Editing a minibinder against a Bacteroidota response regulator receiver protein

The target, a response regulator receiver protein from Bacteroidota (possibly just one domain of it): MKEVSILYICRNADIVDTMVRVINKTENWKGVGVQTDDQAMEIFSENNFDIILLGSGIEDASEKRLRSYFTSRCEDVIVIQHYGGGSGLLQTEILQALSQKE

The starting design, a 76-residue minibinder: MSKEEAEEMLQGMKDALGRWFRDIRRVGPENLSLRRVKQMLGVTKMIYKLAYDSPEVRVEALKLIKLLEKIYKKMN

The predicted pose of the binder on its target:
């Protein structure tokens, strides 16, 4: 079973904690979360991620900066936004992103 | 997938679309993100696929897919 590494980025610490727990409920998914752009870039440079999830509240300038940073270092990484709608939509968003890689 | 899980996914997408439409009214359609529409369309198609045993959810997902496809065509 292929392991999937997922980075979740959101300014709200409680939302980060909640979404990471939801991601990690799936056996082969490994989710980690950070709050700031600098934290996101640091953890990305030290680890391999398949999917980057941008949570609510990420500013447009930050999204552009982060997408540029991630894609310049890894062309295969998929950057998506989490649009809300609870844990069920989160899992569906991840599954849809994974279907695009294969 | 259970009927309840399929209904929750569909409701989540309806809520996200509602929020998105309110944003469009506030900032105007010329600020629509093609990337966001493509992602929402892909996610709704995935809901349709996963809701294999839930005909009512699949009917609603198809309505959303058609709506999103119309929006996608208008955005060039």
């Amino acid at each position: 079973m292929k392991e999937v590494s997922i980075l979740y980025i959101c300014r709200n610490a409680d939302i980060v904690d909640t979404m990471v727990r939801v991601i990690n409920k799936t056996e082969n998914w490994k989710g980690v979360g950070v709050q700031t752009d600098d934290q996101a870039m640091e953890i990305f440079s030290e680890n391999n991620f398949d999917i980057i999830l941008l949570g609510s509240g990420i500013e447009d300038a930050s999204e552009k900066r982060l997408r540029s940073y991630f894609t310049s270092r890894c062309e295969d990484v998929i950057v998506i936004q989490h649009y809300g709608g609870g844990s069920g939509l989160l899992q569906t968003e991840i599954l849809q992103a994974l279907s695009q890689k294969e | 997938m259970s009927k309840e899980e399929a209904e929750e996914m569909l409701q989540g997408m309806k809520d996200a679309l509602g929020r998105w439409f309110r944003d469009i009214r506030r900032v105007g359609p010329e600020n629509l993100s093609l990337r966001r529409v493509k992602q929402m369309l892909g996610v709704t198609k995935m809901i349709y696929k996963l809701a294999y045993d839930s005909p009512e959810v699949r009917v609603e997902a198809l309505k959303l897919i058609k709506l999103l496809e119309k929006i996608y065509k208008k955005m060039n």

The site runs along a target strand (Ile80, Gln81), through a glycine-rich loop (Tyr83 to Gly86) and into a helix (Ser87 to Ser99), with Glu63 and Arg67 on another helix nearby. The binder's first helix starts out against the target's Tyr83 and Leu89, while its second stretches from the target's Arg67 across the strand to Thr92, Glu93 and Gln96. All structures and outcomes here come from computer models, and none has been checked by experiment.

Each mutant is compared with the working design, the best one so far. Edited residues always belong to the binder, and the partners they touch belong to the target.

Mutant 1. The edits are arginine 36 to tyrosine and glutamine 39 to asparagine, both in the second helix. Arg36 rests against the target's Tyr83, while Gln39 touches Ile80 and Tyr83 and hydrogen-bonds to the Gln81 backbone. The result is a predicted loss of affinity, so the starting design stays. The model cannot place the mutant reliably. Asparagine, one carbon shorter than glutamine, may not reach the strand, though either edit could be responsible.

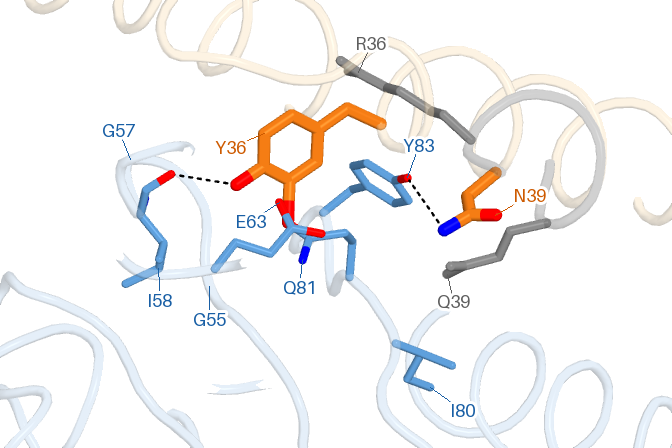
Glutamine 39 to asparagine and arginine 36 to tyrosine near the target's Ile80, Gln81 and Tyr83, with old side chains gray, new ones orange and target residues blue. In every panel, a dashed line is a polar contact in that particular model; the description keeps to bonds found in a majority of the models.

Mutant 2. In the first helix, leucine 10 goes to isoleucine and methionine 13 to tryptophan. Leu10 has no lasting partner, and Met13 lies against the target's Leu89. The predicted effect on binding is a large improvement, and this becomes the working design. Ile10 stays out of contact, but Trp13 hydrogen-bonds to Thr92, using a ring NH that methionine lacks. The binder's Ala16 shifts from Tyr83 to Leu89, its Leu50 meets Thr92 as its Val43 leaves it, and its Glu5 forms a salt bridge with Lys25. Tryptophan plausibly drives this reseating, although the edits are not separated.

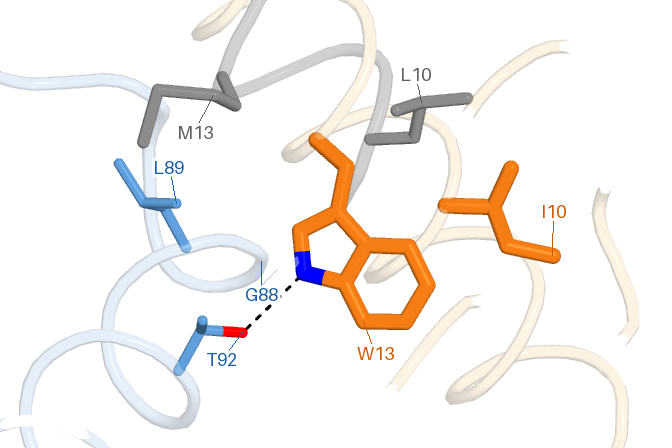
Methionine 13 to tryptophan and leucine 10 to isoleucine, with the old binder laid onto the new pose and the target's Gly88, Leu89 and Thr92 drawn.

Mutant 3. The edits are glutamate 8 to arginine, glutamine 39 to glycine and leucine 50 to glutamine. Glu8 grazes the target's Ser87 and Gly88, Gln39 holds the Gln81 backbone and Tyr83, and Leu50 touches Thr92. The modelled interface is likely far worse than the working design's, which is kept. Arg8 remains marginal and Gln50 adds a hydrogen bond to Thr92, but Gly39 holds nothing and the Lys25 salt bridge disappears. Losing the grip on the strand probably outweighs the new bond, and glycine also tends to loosen helices.

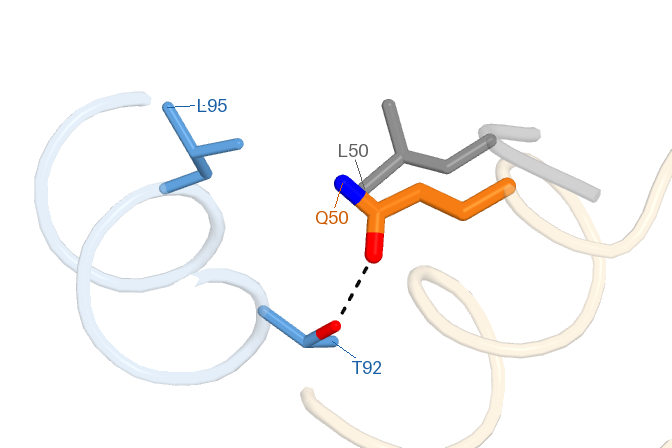
Leucine 50 to glutamine beside the target's Thr92 and Leu95.

Mutant 4. Arginine 35 goes to tyrosine and leucine 50 to asparagine. Arg35 lies against the target's Arg67 despite their like charges, and Leu50 rests on Thr92. The computed verdict is a large loss, and both edits are dropped. Tyr35 still touches Arg67, Asn50 leaves Thr92, and the Lys25 salt bridge breaks. Any relief of charge repulsion seems too small to cover what is lost.

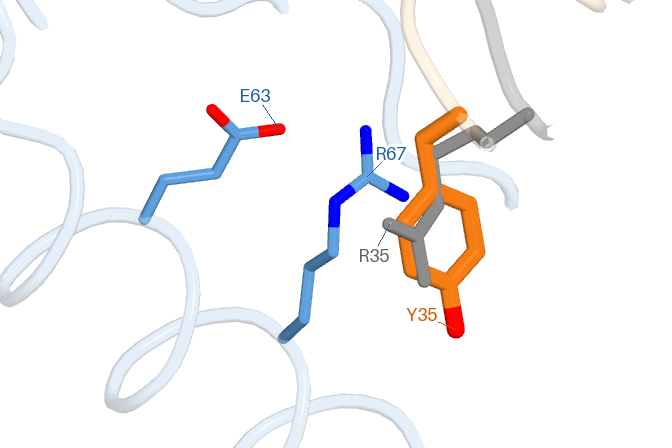
Arginine 35 to tyrosine near the target's Glu63 and Arg67.

Mutant 5. The edits are tryptophan 13 to methionine, tryptophan 20 to phenylalanine and valine 43 to isoleucine. Trp13 bonds to the target's Thr92, Trp20 covers Leu89, and Val43 meets Glu93 and Gln96. Predicted engagement of the target wanes sharply, so the working design stands. No trustworthy complex emerges. Methionine cannot donate tryptophan's hydrogen bond and phenylalanine offers Leu89 a smaller ring, and either change could matter.

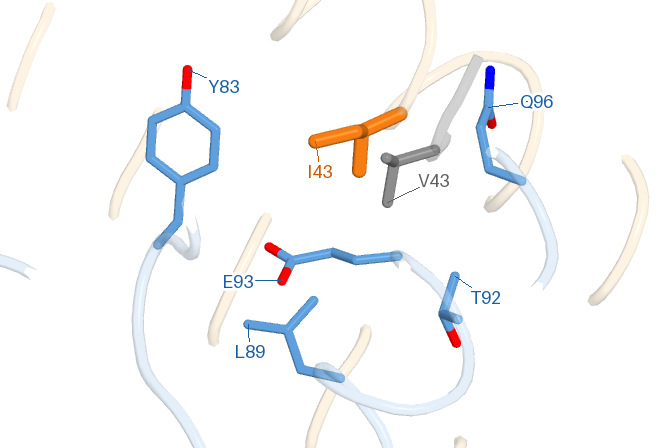
Valine 43 to isoleucine among the target's Tyr83, Leu89, Thr92, Glu93 and Gln96.

Mutant 6. Alanine 16 goes to valine and arginine 35 to lysine. Ala16 sits against the target's Leu89, and Arg35 against Arg67. Checked in silico, this looks like a major downgrade, and it is set aside. Its placement on the target is uncertain. Branched valine may crowd Leu89, while lysine keeps the charge but lacks the flat guanidinium group that lets arginines stack.

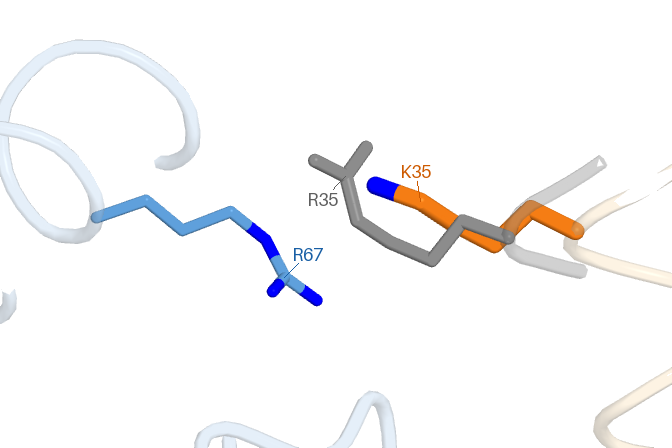
Arginine 35 to lysine beside the target's Arg67.

Mutant 7. The second helix takes arginine 35 to glutamate, arginine 36 to leucine and glycine 42 to histidine. The original residues touch the target's Arg67, Tyr83 and, faintly, Gln96, respectively. Predicted affinity falls steeply, and no edit is kept. The model settles on no clear binding mode. Glutamate ought to attract Arg67, but any such benefit may be swamped by losing the arginines' packing or by histidine's bulk.

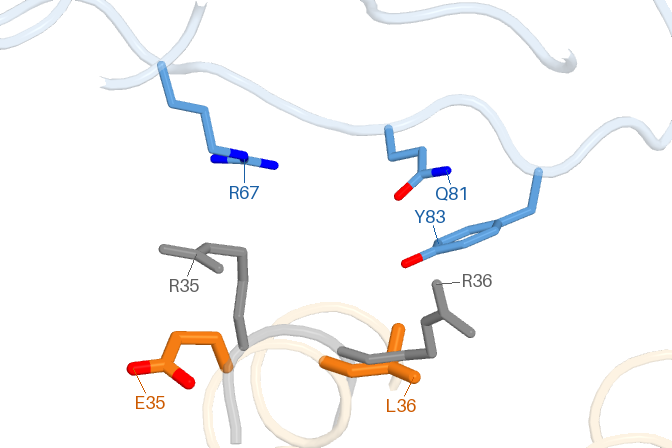
Arginine 36 to leucine and arginine 35 to glutamate, laid onto the earlier design's pose, with the target's Arg67, Gln81 and Tyr83.

Mutant 8. The only edit is methionine 46 to glycine. Met46 reaches from the second helix across the target's Thr92, Leu95 and Gln96. The effect on predicted binding is a large reduction, so methionine stays. The mutant has no dependable position on the target. Here the loss belongs to one edit: glycine removes a long nonpolar side chain that probably locks the helices together, and may also weaken the binder's own helix.

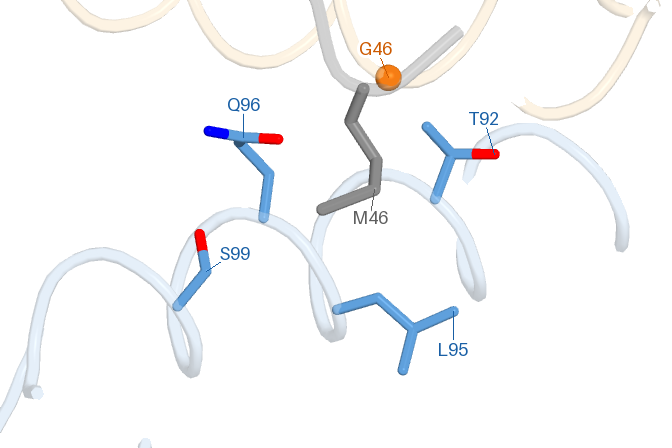
Methionine 46 to glycine facing the target's Thr92, Leu95, Gln96 and Ser99.

Mutant 9. The edits are glutamate 8 to methionine, alanine 16 to isoleucine and isoleucine 47 to leucine. Ala16 contacts the target's Leu89, while Glu8 only brushes Ser87 and Gly88, and Ile47 brushes Leu89 and Thr92. The computed interface is likely much poorer, leaving the working design in place. No convincing complex forms in the model. As in mutant 6, a branched residue replaces Ala16, hinting that space there is tight.

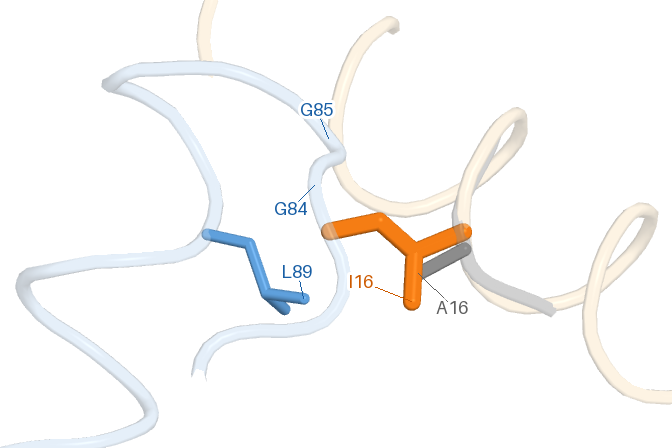
Alanine 16 to isoleucine, laid onto the earlier design's pose, with the target's Gly84, Gly85 and Leu89.

Mutant 10. Valine 43 goes to phenylalanine and isoleucine 47 to threonine. Val43 nestles against the target's Glu93 and Gln96, and Ile47 skims Leu89 and Thr92. The predicted verdict is a heavy loss, and neither edit survives. The model cannot say where this mutant sits. A phenyl ring may wedge the helices apart, and threonine puts a polar group near nonpolar Leu89.

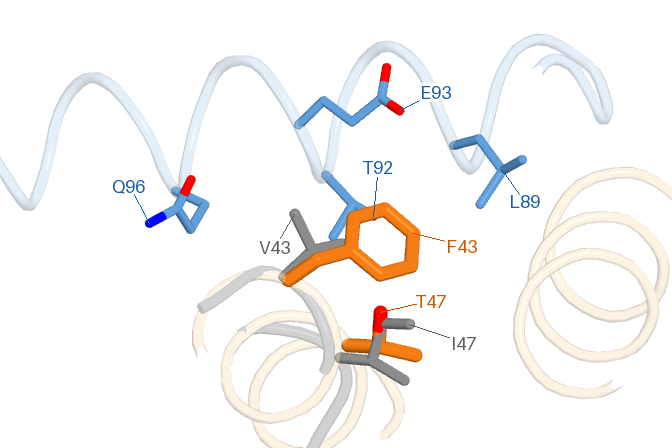
Valine 43 to phenylalanine and isoleucine 47 to threonine near the target's Leu89, Thr92, Glu93 and Gln96.

Mutant 11. The only edit is glycine 12 to aspartate, in the first helix, where Gly12 just grazes the target's Gly85. Modelled engagement intensifies, making this the working design. Asp12 fits against Gly86 and Gly88 and hydrogen-bonds to the Gly88 backbone. Backbone NH groups at the start of a helix lack their usual partners and lie at its partly positive end, which probably suits a carboxylate. The binder's Glu5 loses its salt bridge with Lys25, so that pairing appears dispensable.

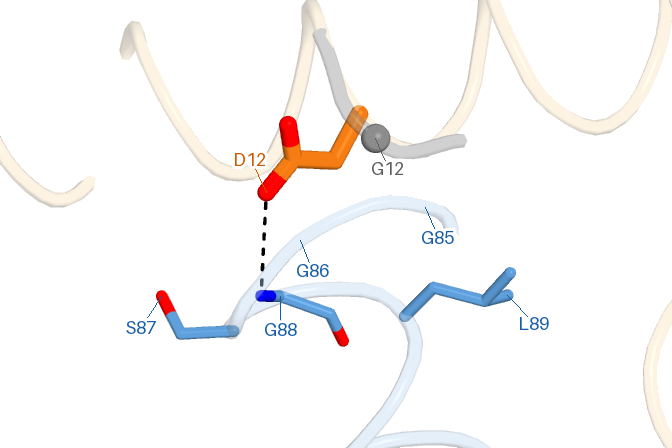
Glycine 12 to aspartate beside the target's Gly85, Gly86, Ser87, Gly88 and Leu89.

Mutant 12. Arginine 35 goes to isoleucine and proline 55 to aspartate. Arg35 leans on the target's Arg67, while Pro55, in the third helix, has no regular partner. In silico this looks like a downgrade, and it is not adopted. Ile35 scarcely reaches Arg67 and Asp55 finds no partner, although the binder's Gln39 gains contact with Ile80. Lost packing at position 35 may cost more than removing the like charge saves.

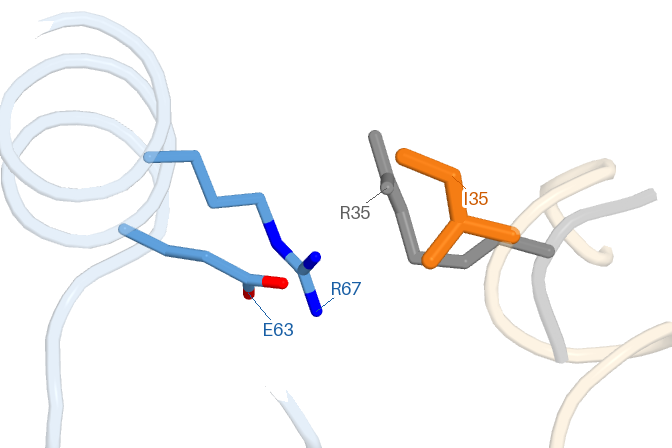
Arginine 35 to isoleucine near the target's Glu63 and Arg67.

Mutant 13. The edits are alanine 6 to arginine, leucine 34 to lysine and methionine 40 to tryptophan. None of the old residues keeps in contact with the target. Predicted affinity rises, and all three edits join the working design. The new side chains also stay out of contact, though the binder's Gln39 now touches Ile80. That contact also appeared in mutant 12, so the contacts do not really explain the gain.

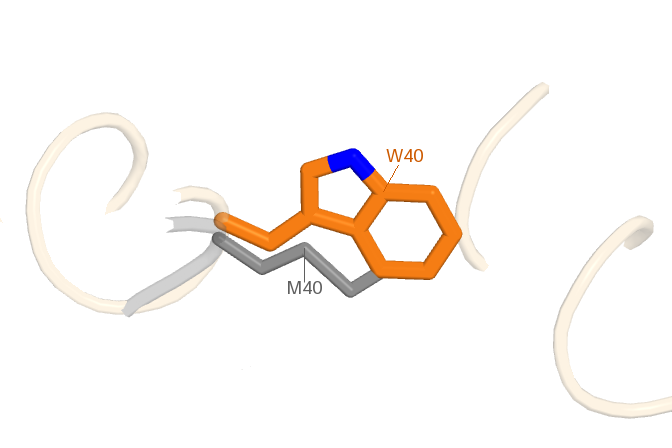
Methionine 40 to tryptophan, with no target residue near enough to draw.

Mutant 14. Alanine 16 goes to isoleucine, glutamine 39 to aspartate and methionine 46 to arginine. Ala16 touches the target's Leu89, Gln39 holds Ile80 and the Gln81 backbone, and Met46 covers Thr92 and Gln96. The expected effect on binding is a severe reduction, so the working design is unchanged. The complex cannot be modelled with confidence. Crowding at 16, shorter reach at 39 and a partly buried charge at 46 are all plausible causes.

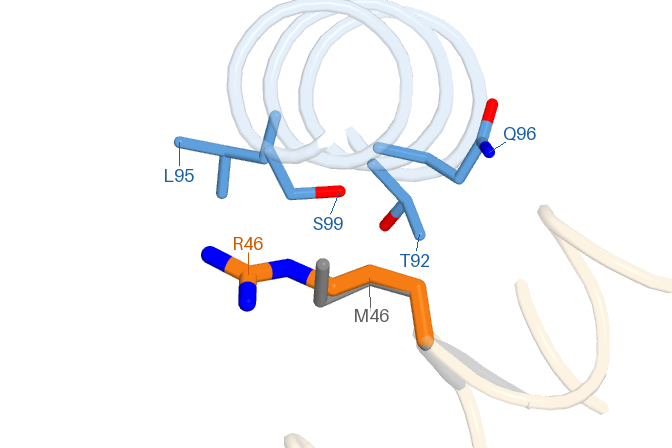
Methionine 46 to arginine, laid onto the earlier design's pose, with the target's Thr92, Leu95, Gln96 and Ser99.

Mutant 15. The edits are aspartate 12 to asparagine and arginine 35 to glycine. Asp12 touches the target's Gly86 and Gly88 and bonds to the Gly88 backbone, while Arg35 lies along Arg67. The predicted interface is likely far worse, and the mutant is discarded. Asn12 touches only Gly88, without the hydrogen bond, and the binder's Met9 slips off Gly88. Gly35 leaves Arg67 and merely brushes Tyr83. Asparagine is close to aspartate in shape, suggesting that charge matters at 12, though the loss of Arg35 clouds the comparison.

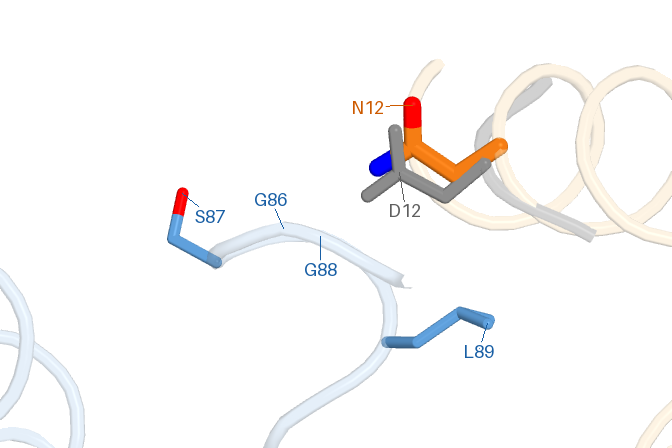
Aspartate 12 to asparagine beside the target's Gly86, Ser87, Gly88 and Leu89.

Mutant 16. Glycine 42 goes to alanine and tyrosine 72 to leucine. Gly42 hardly reaches the target's Gln96, and Tyr72, in the third helix, has no stable partner. The computed verdict is a gain, and both edits enter the working design. Ala42 now sits against Gln96, while Leu72 remains out of contact. A methyl group may fill a small gap and steady the helix where mutant 7's histidine was perhaps too large, but Leu72 could contribute indirectly.

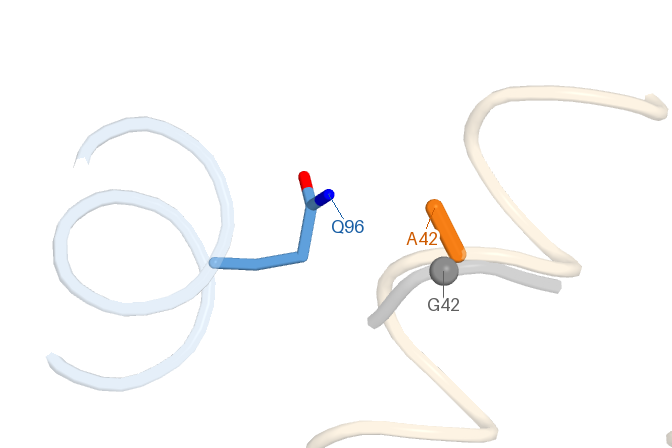
Glycine 42 to alanine beside the target's Gln96.

Mutant 17. The edits are aspartate 12 to serine and arginine 35 to serine. Asp12 grips the target's Gly86 and Gly88, and Arg35, still against Arg67, now also forms a salt bridge with Glu63. Predicted engagement wanes greatly, so both edits are rejected. Ser12 touches only Gly88 and loses the backbone bond, Ser35 has no partner, and the binder's Gln39 lets go of Ile80. Serine seems a poor substitute for these charged anchors, being neutral and shorter than either.

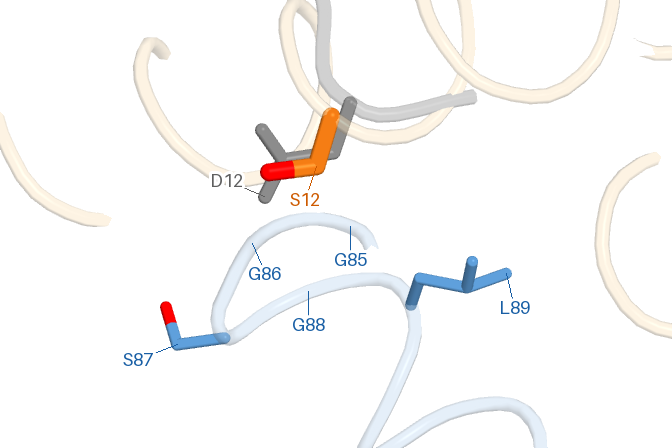
Aspartate 12 to serine beside the target's Gly85, Gly86, Ser87, Gly88 and Leu89.

Mutant 18. Aspartate 12 goes to asparagine, arginine 19 to alanine and methionine 46 to glutamine. Asp12 holds the target's Gly86 and Gly88, Arg19 skims Gly84, Gly85 and Leu89, and Met46 covers Thr92 and Gln96. The calculation points to a steep downgrade, and the working design is retained. No reliable arrangement is found. Glutamine has roughly methionine's length but is polar, so it may pack poorly here, adding to the lost charge at 12.

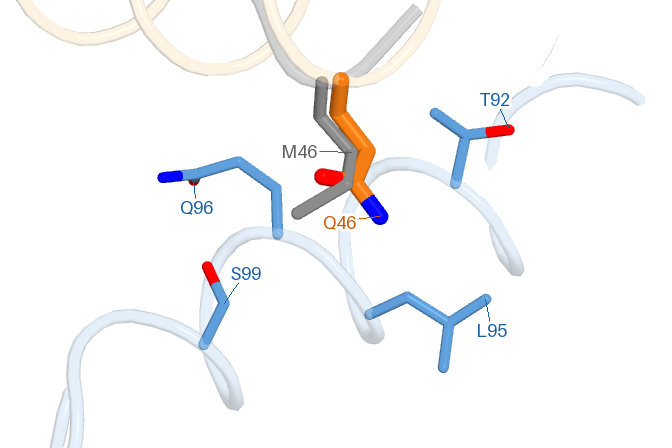
Methionine 46 to glutamine facing the target's Thr92, Leu95, Gln96 and Ser99.

Mutant 19. The edits are arginine 19 to histidine and arginine 36 to serine. Arg19 lightly touches the target's Gly84, Gly85 and Leu89, while Arg36 both lies against Tyr83 and hydrogen-bonds to it. Predicted affinity falls, and the arginines stay. His19 has no steady partner. Ser36 keeps a hydrogen bond to Tyr83 but loses the packing, and the binder's Trp40 now touches that ring. Arginine's broader contact may be worth more than the bond alone.

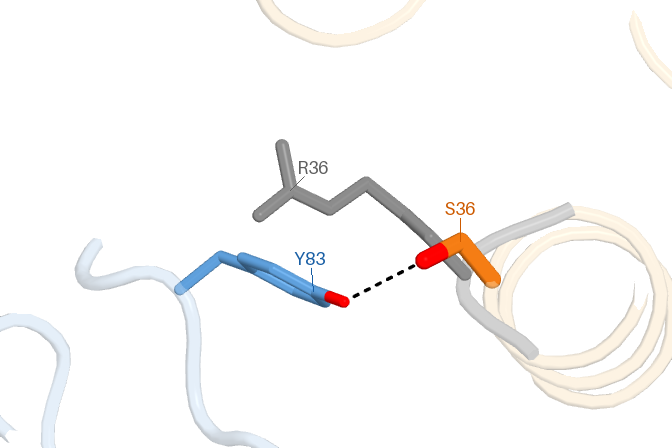
Arginine 36 to serine beside the target's Tyr83.

The best design overall is mutant 16, which carries Arg6, Ile10, Asp12, Trp13, Lys34, Trp40, Ala42 and Leu72. Its interface is modelled with confidence, and it is predicted to bind far better than the start.

The final sequence: MSKEEREEMIQDWKDALGRWFRDIRRVGPENLSKRRVKQWLAVTKMIYKLAYDSPEVRVEALKLIKLLEKILKKMN

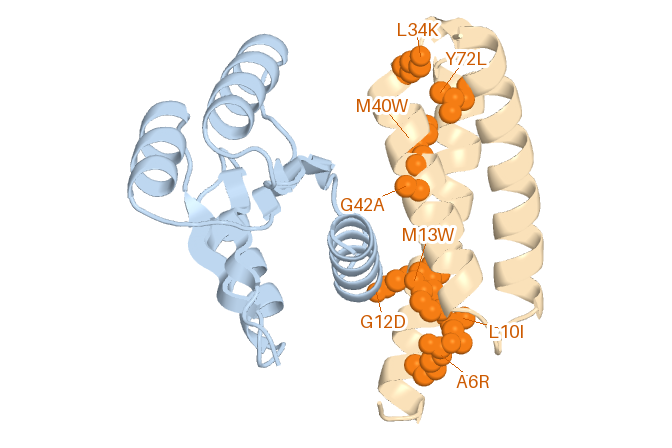
The whole final complex, with the target pale blue, the binder pale orange and side chains that differ from the start as orange spheres.

On the binder's first helix, the predictions favor aspartate at 12 for the backbone at the start of the target's helix, and tryptophan at 13 to hydrogen-bond to Thr92. Small Ala16 and broad Trp20 share the target's Leu89, while Met9 covers Gly88 and Gln91.

On the second helix, they favor long polar side chains at one end: Arg35 for the target's Glu63 and Arg67, Arg36 for Tyr83, and Gln39 for Ile80 and the Gln81 backbone. Farther along they favor nonpolar ones, with compact Ala42 and Val43 against the target's Gln96 and Glu93, and long Met46 across Thr92 and Gln96.

They disfavor branching at 16, extra bulk at 43, shortening at 39, neutral residues at 12, and glycine or polar residues at 46. Every mutant that replaces Arg35 also fares worse, despite the like charge beside it. Only the edits to aspartate at 12 and glycine at 46 are tried alone, so the remaining preferences are inferred from combined edits and modelled contacts.